The binder covered a mostly helical surface of a phosphoesterase from Fusobacterium, where exposed aromatic side chains lay beside a cluster of acidic ones. All structures and outcomes here came from computational prediction, and none was measured.

Target sequence: MKILVISDVHGCFERLYRIIKMENPEMVLFSGDGYEDVVDMEYAFPEIKFICARGNCDYNSSFKDEEFVEIDNRKFFITHGHIYGVKRNYFQIEVRAKEIGADLVIFGHTHSPYLREKEEVVYFNPGAVLCGSYGVITINEDKNIKLIHKEVK

Starting minibinder, 81 residues: RLVVRRLDPRYFARYGQIERGDGNTERYLLAVRRADPDGRGPSNAPPFVFRVTVRDGRISAERISTTDDPAAPRAVELTVQ

Predicted complex (target, then binder):
Amino acid sequence: MKILVISDVHGCFERLYRIIKMENPEMVLFSGDGYEDVVDMEYAFPEIKFICARGNCDYNSSFKDEEFVEIDNRKFFITHGHIYGVKRNYFQIEVRAKEIGADLVIFGHTHSPYLREKEEVVYFNPGAVLCGSYGVITINEDKNIKLIHKEVK
Amino acid sequence: RLVVRRLDPRYFARYGQIERGDGNTERYLLAVRRADPDGRGPSNAPPFVFRVTVRDGRISAERISTTDDPAAPRAVELTVQ
Repeated sequence: MKILVISDVHGCFERLYRIIKMENPEMVLFSGDGYEDVVDMEYAFPEIKFICARGNCDYNSSFKDEEFVEIDNRKFFITHGHIYGVKRNYFQIEVRAKEIGADLVIFGHTHSPYLREKEEVVYFNPGAVLCGSYGVITINEDKNIKLIHKEVK
Repeated sequence: RLVVRRLDPRYFARYGQIERGDGNTERYLLAVRRADPDGRGPSNAPPFVFRVTVRDGRISAERISTTDDPAAPRAVELTVQ
């Protein structure tokens, strides 16, 4: 299973389209700041499942601040992170992750790729599509998970 | 290169190059959206998404979204500069 992880598109919808075509994922996790861009992709790729959280720049968005999905008995928590002050530190988002029992936290806002495991929770920021950064999560037949950062021009 | 001109103020359009094909082929993504009722920007209505191919100065457009609005293709003019 291949999952595309994107954030902070900020109008680069043609780059997002190229990423989706190139990766051909079964699912897209979007952690905010690109509401209109992602909606365009939903209509361009109706066969792909999108799970979308609202970012601080998604003013007129119908997306929620927090989204949850269970994939292969793992609880994914998707949030932009702006409401948890992730530009300052990770204390509040770590508290929230523990409260909900998340296995993985997908976030954004900082535009900086980030991958760390702490107290059995994986924290993953794909970076910004605006900067050419994105993430890919693969779950193999043995249920092992791999998270990687990738770049596109 | 492709130029998109807005003909109908009830719609907004944006476009960008998505690939450069072999030879003189270029491809673009074009999204057309109904305007906000106040006319200040695009609405939250479903977009109409097209793949536009420019080959040897000739334009073709393929709708890739599943939603159809006969007025959306008439809202823009496509030309090559």

The starting binder laid its strands across the target's helices. Its Arg14 and Arg33 faced the acidic cluster of target Glu36, Asp37 and Asp40, while its Ile18 and Leu29 covered the area around target Phe13 and Tyr17. Binder loops gathered around target Tyr43.

When A31S was introduced, the predicted complex with the target was tighter. On the binder's third strand, Ala31 had only grazed target Phe13 and Asp40. Serine added a hydrogen bond to Asp40, and nearby binder Arg33 came to rest against target Glu36. A hydroxyl probably suited this spot because it could engage the carboxylate with little added bulk. This design became the running best.

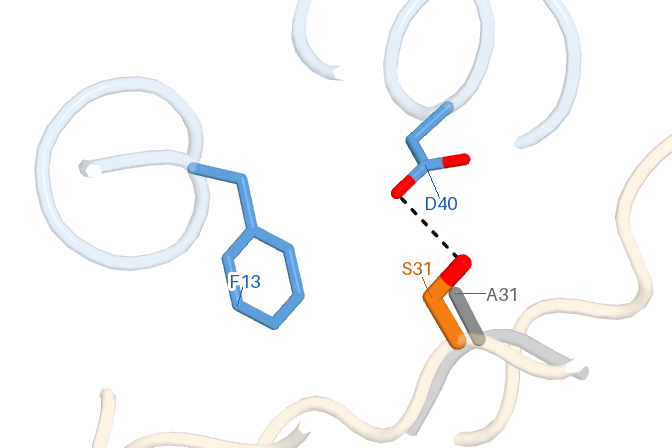
A31S beside target Phe13 and Asp40, with the old side chain in gray, the new one in orange and target residues in blue. Dashes in these pictures mark polar contacts in a single prediction; the description keeps to bonds found in a majority of the models.

Checked in silico, Q17L with R51V looked like a large upgrade. Binder position 17, on the second strand, only skimmed target Glu14 and Arg18 before and after. Position 51, on the fourth strand, was similarly marginal against target Tyr17 in both designs. Elsewhere, binder Ile18 gained contact with target Arg18, and binder Thr67 with target Tyr43. The benefit may therefore have been indirect, and it could not be assigned to either replacement alone. Both were carried forward.

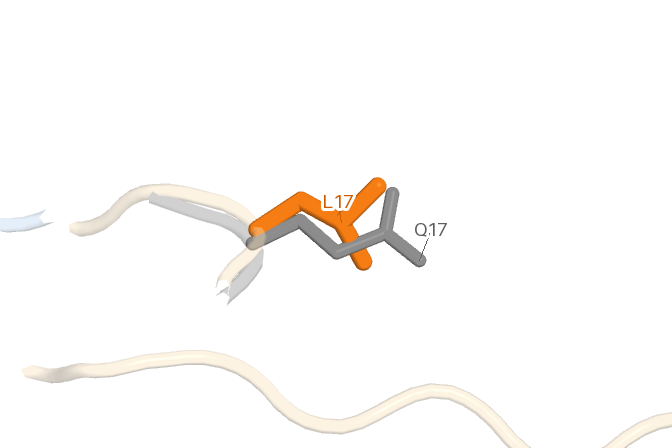
Q17L on the binder, with no target residue close enough to be drawn.

As far as predicted binding went, I18Y with S31Y was strongly detrimental. Binder Tyr18 still lay against target Glu14, Tyr17 and Arg18, adding a backbone hydrogen bond to Arg18. Binder Tyr31 contacted target Phe13 and Asp40, but its hydrogen bond went to the backbone of Asp40. Meanwhile, binder Arg33 lost its hold on target Glu36, and binder Asn44 its hydrogen bond to target Asn60. The bulky rings may have displaced their neighbors, and neither was kept.

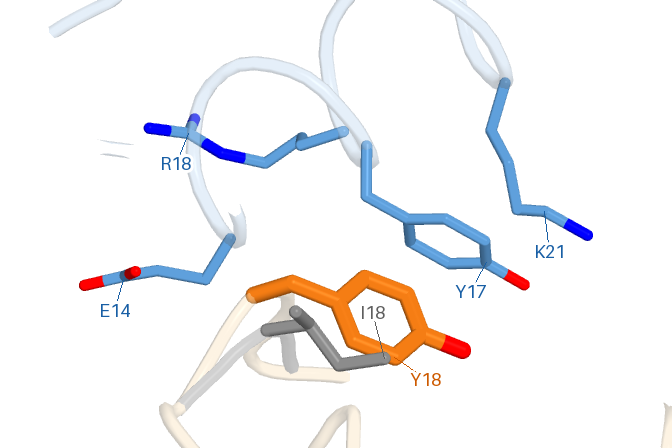
I18Y with target Glu14, Tyr17, Arg18 and Lys21.

When R14K and R33Y were introduced, the modelled complex was much weaker than with the running best. On the binder's second strand, Lys14 preserved arginine's contact with target Phe13 and its salt bridges to Asp37 and Asp40. On the third strand, Tyr33 found no lasting partner, whereas Arg33 had paired with target Asp40 and hydrogen-bonded to the backbone of Glu36. The bond from binder Asn44 to target Asn60 also disappeared. The contacts pointed toward position 33, although the lysine could have contributed.

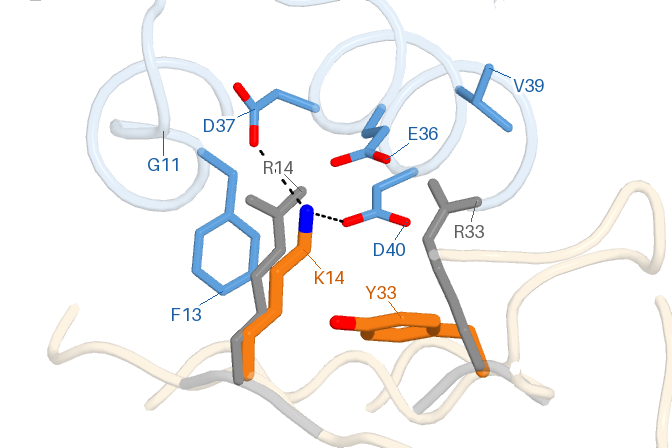
R14K and R33Y with target Phe13, Glu36, Asp37 and Asp40.

In silico, S31A looked like a downgrade. Returning binder position 31 to alanine removed the hydrogen bond to target Asp40 and left only a glancing contact with target Phe13. This single reversal supported the value of the hydroxyl even with Leu17 and Val51 present in the binder, and serine stayed.

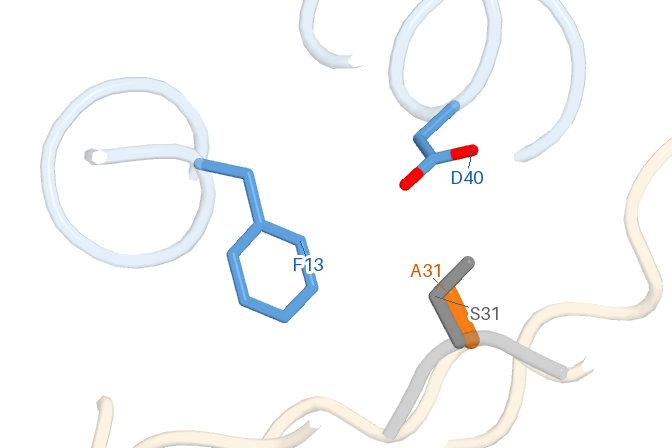
S31A next to target Phe13 and Asp40.

For predicted binding to the target, F50Y with P73L was beneficial. Neither binder position 50, on the fourth strand, nor position 73, in the helix, made a persistent target contact before or after, so the contacts did not explain the gain. An effect on the binder's own fold was possible, since leucine generally suits a helix better than proline, but the replacements were not tested separately. Both joined A31S, Q17L and R51V in the running best.

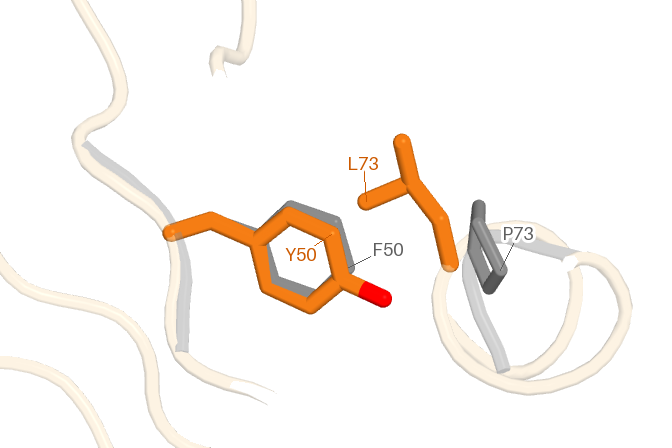
F50Y and P73L, with no target residue near enough to be shown.

With R14L and L29I introduced, the complex was predicted to be much weaker. Binder Arg14 had bridged to target Asp37 and Asp40, and Leu29, on the binder's third strand, had rested against target Phe13 and Tyr17. The variant could not be placed reliably on the target, so its contacts were unknown. Leucine cannot form salt bridges, which offered a likely cause, though isoleucine's different branching may also have mattered. The running best was unchanged.

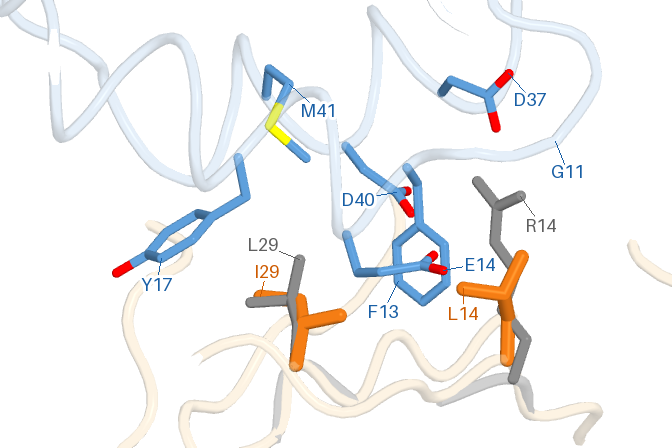
R14L and L29I laid onto the earlier design's pose, near target Phe13, Tyr17, Asp37 and Asp40.

Checked computationally, R14I looked like a major downgrade. Binder Ile14 still touched target Phe13, but the salt bridges to target Asp37 and Asp40 were gone. A new hydrogen bond from binder Asn44 to target Tyr35 did not compensate. Because this replacement came alone, it gave the clearest evidence that nonpolar contact at position 14 was insufficient, probably because the aspartates needed a positive partner.

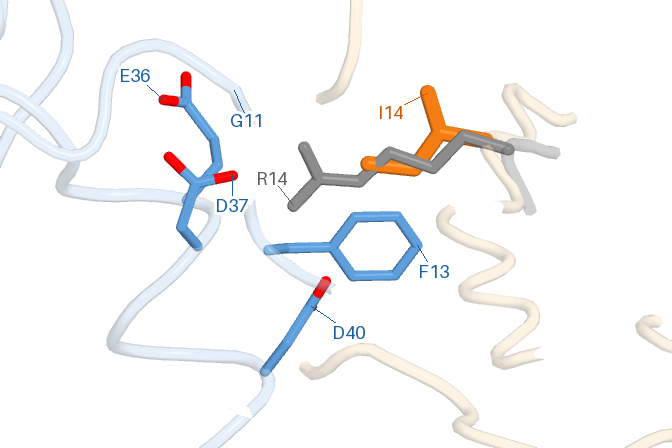
R14I among target Gly11, Phe13, Glu36, Asp37 and Asp40.

As far as computed binding went, R33E with P46I was detrimental. Binder Glu33 put a negative charge close to target Asp40, where arginine had formed a salt bridge, and the contacts with target Glu36 vanished. In the binder loop, Ile46 leaned on target Tyr43 as proline had, while Asn44 lost its hydrogen bond to target Asn60. Charge repulsion seemed the likelier cause, but a change in loop shape could not be excluded. Neither replacement was retained.

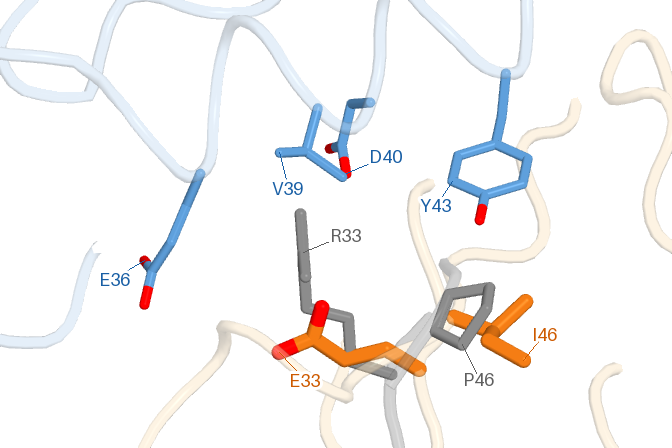
R33E and P46I with target Glu36, Val39, Asp40 and Tyr43.

When Y15W was introduced, predicted binding was essentially no different. Binder position 15, on the second strand, only brushed target Phe13 with either side chain. The larger ring apparently found no additional surface to cover, and the running best kept its tyrosine.

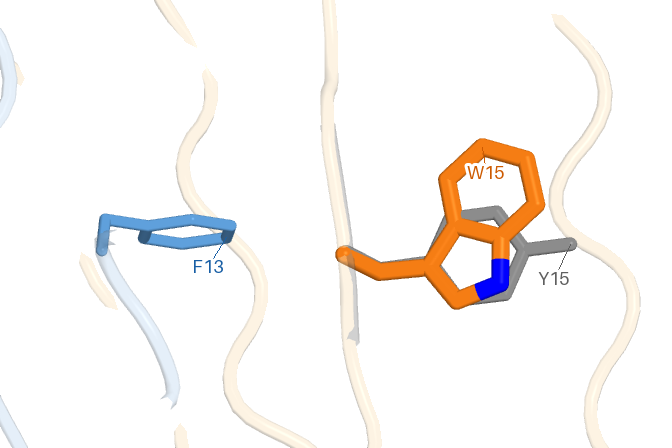
Y15W near target Phe13.

An in silico check of S65M with T67S suggested a large downgrade. Both binder loop residues had sat against target Tyr43. Met65 now scarcely reached that ring, and Ser67 had no stable contact. Although binder Asn44 gained contact with target Asn60, binder Ile18, Ser31 and Ile64 drew away from target Arg18, Phe13 and Tyr17, respectively. Such scattered losses suggested that altering this loop had shifted how the binder sat, and the pair was dropped.

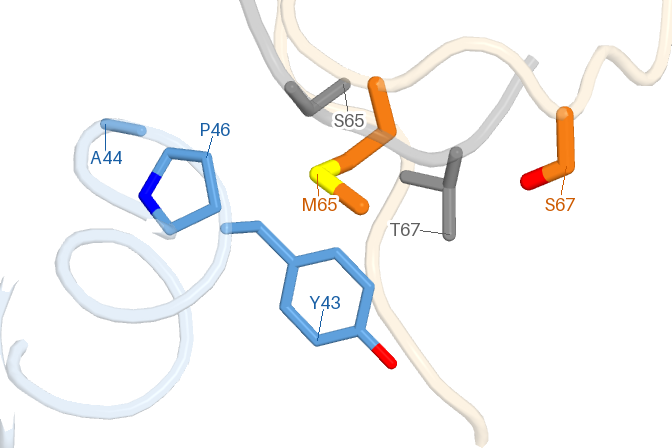
S65M and T67S with target Tyr43, Ala44 and Pro46.

In terms of expected binding, R40K was neutral. This binder loop position had no consistent contact with the target as either arginine or lysine. Exchanging one positive side chain for another away from the interface presumably changed little, and the running best stayed as it was.

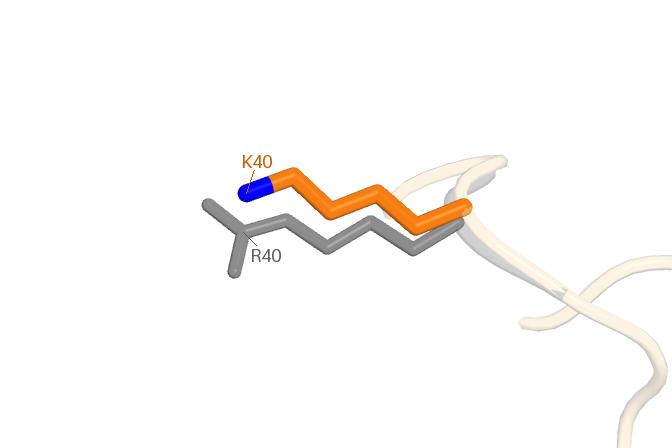
R40K, with no target residue within drawing range.

When R14M and I64L were introduced together, the predicted complex was far weaker. Binder Met14 kept contact with target Phe13 but could not pair with the aspartates. Binder Leu64, in a loop, covered target Tyr17 and Ala44 as isoleucine had. A hydrogen bond between the backbones of binder Thr66 and target Tyr43 was also lost. The resemblance to R14I implicated the missing charge, without clearing I64L, and neither replacement was kept.

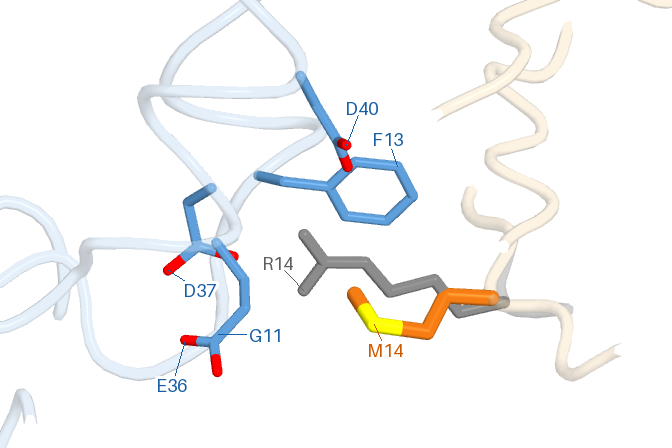
R14M with target Phe13, Glu36, Asp37 and Asp40.

Checked in silico, R14K with V49M looked like a downgrade from the running best. Binder Lys14 again reached target Phe13, Asp37 and Asp40, and Met49, on the binder's fourth strand, lay against Asp40 as valine had. The visible loss was the backbone hydrogen bond between binder Thr66 and target Tyr43. Lysine may have matched the aspartates less well than arginine's broad guanidinium group, or methionine may have crowded the site, but the contacts did not settle which.

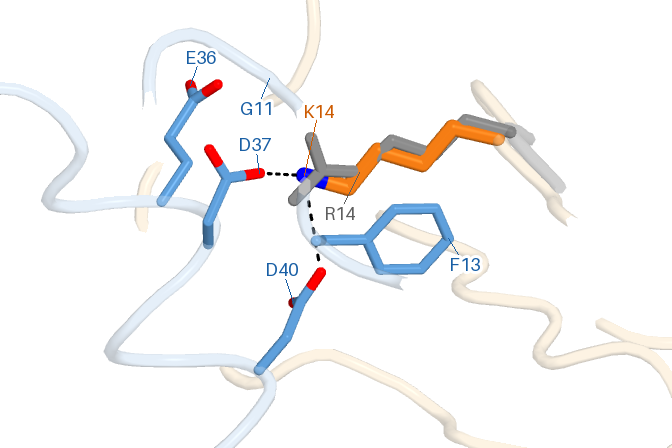
R14K beside target Phe13, Glu36, Asp37 and Asp40.

For modelled binding, G16F with N44S was strongly detrimental. Gly16, on the binder's second strand, had hardly met the target, whereas Phe16 pressed against target Phe13, Glu14 and Tyr17. Binder Ser44 touched target Asn60 without asparagine's hydrogen bond to its backbone. Binder Ile18 lost target Glu14 and Arg18, binder Leu29 traded target Phe13 for Ala44, and binder Val49 and Ile64 picked up target Tyr43. The new ring may have wedged the binder into a poorer fit, though its effect was not isolated. The design was set aside.

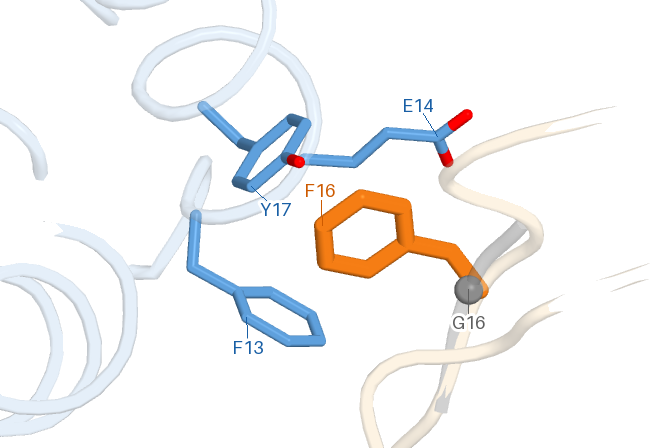
G16F with target Phe13, Glu14 and Tyr17, with the old binder laid onto the new pose.

When R14P and I18K were introduced, the complex was predicted to be much weaker. No trustworthy binding arrangement emerged, so any explanation rested on the earlier contacts. Proline at binder position 14 would remove the salt bridges to target Asp37 and Asp40 and could distort the strand. Lysine at binder position 18 would put a charge where isoleucine had fitted against target Glu14, Tyr17 and Arg18. Neither was carried forward.

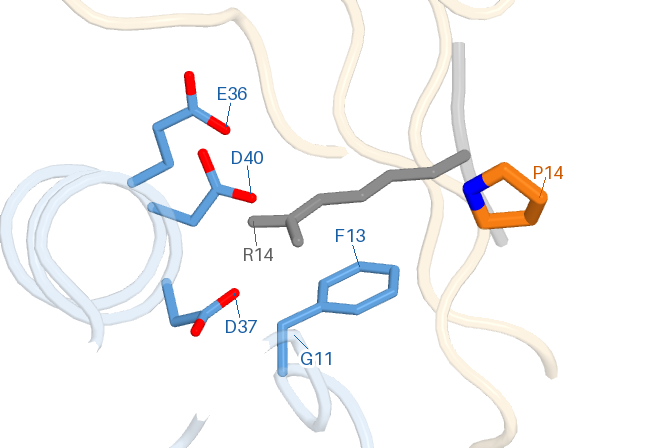
R14P laid onto the earlier design's pose, near target Phe13, Glu36, Asp37 and Asp40.

The best design overall carried A31S, Q17L, F50Y, R51V and P73L. It was predicted to bind far better than the start, and its interface was modelled with confidence.

Final sequence: RLVVRRLDPRYFARYGLIERGDGNTERYLLSVRRADPDGRGPSNAPPFVYVVTVRDGRISAERISTTDDPAALRAVELTVQ

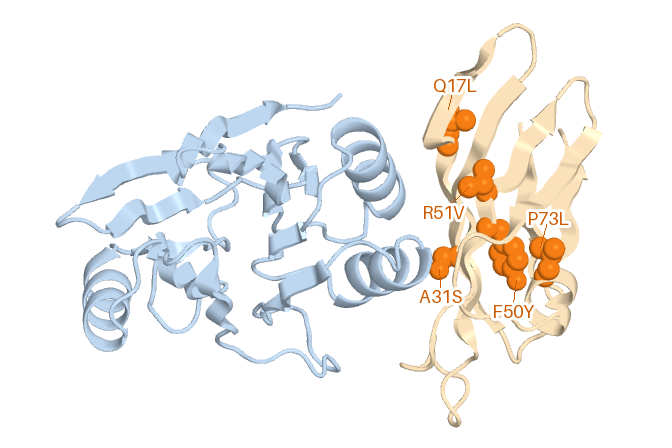
The whole final complex, with the target in pale blue, the binder in pale orange and side chains that differ from the start as orange spheres.

The predictions favored a binder that met the target's acidic cluster with positive charge and hydrogen bonds. That meant arginine at binder position 14 for target Asp37 and Asp40, arginine at 33 for target Glu36 and Asp40, and a small hydroxyl at 31 for Asp40. Alongside them, aliphatic Ile18, Leu29 and Ile64 of the binder covered the patch around target Phe13 and Tyr17. Binder Pro46, Pro47, Ser65, Thr66 and Thr67 fitted compact loop residues around target Tyr43, and binder Asn44 held the backbone of target Asn60. The favored pairs at binder positions 17 and 51 and at 50 and 73 showed that residues with little direct contact could also matter.

The predictions most clearly disfavored an uncharged residue at binder position 14 and the loss of serine at 31. With less certainty, because the replacements came in pairs, they also argued against lysine at 14, an acidic or aromatic residue at 33, bulky rings at 16, 18 or 31, and disturbing the binder loop at 65 and 67.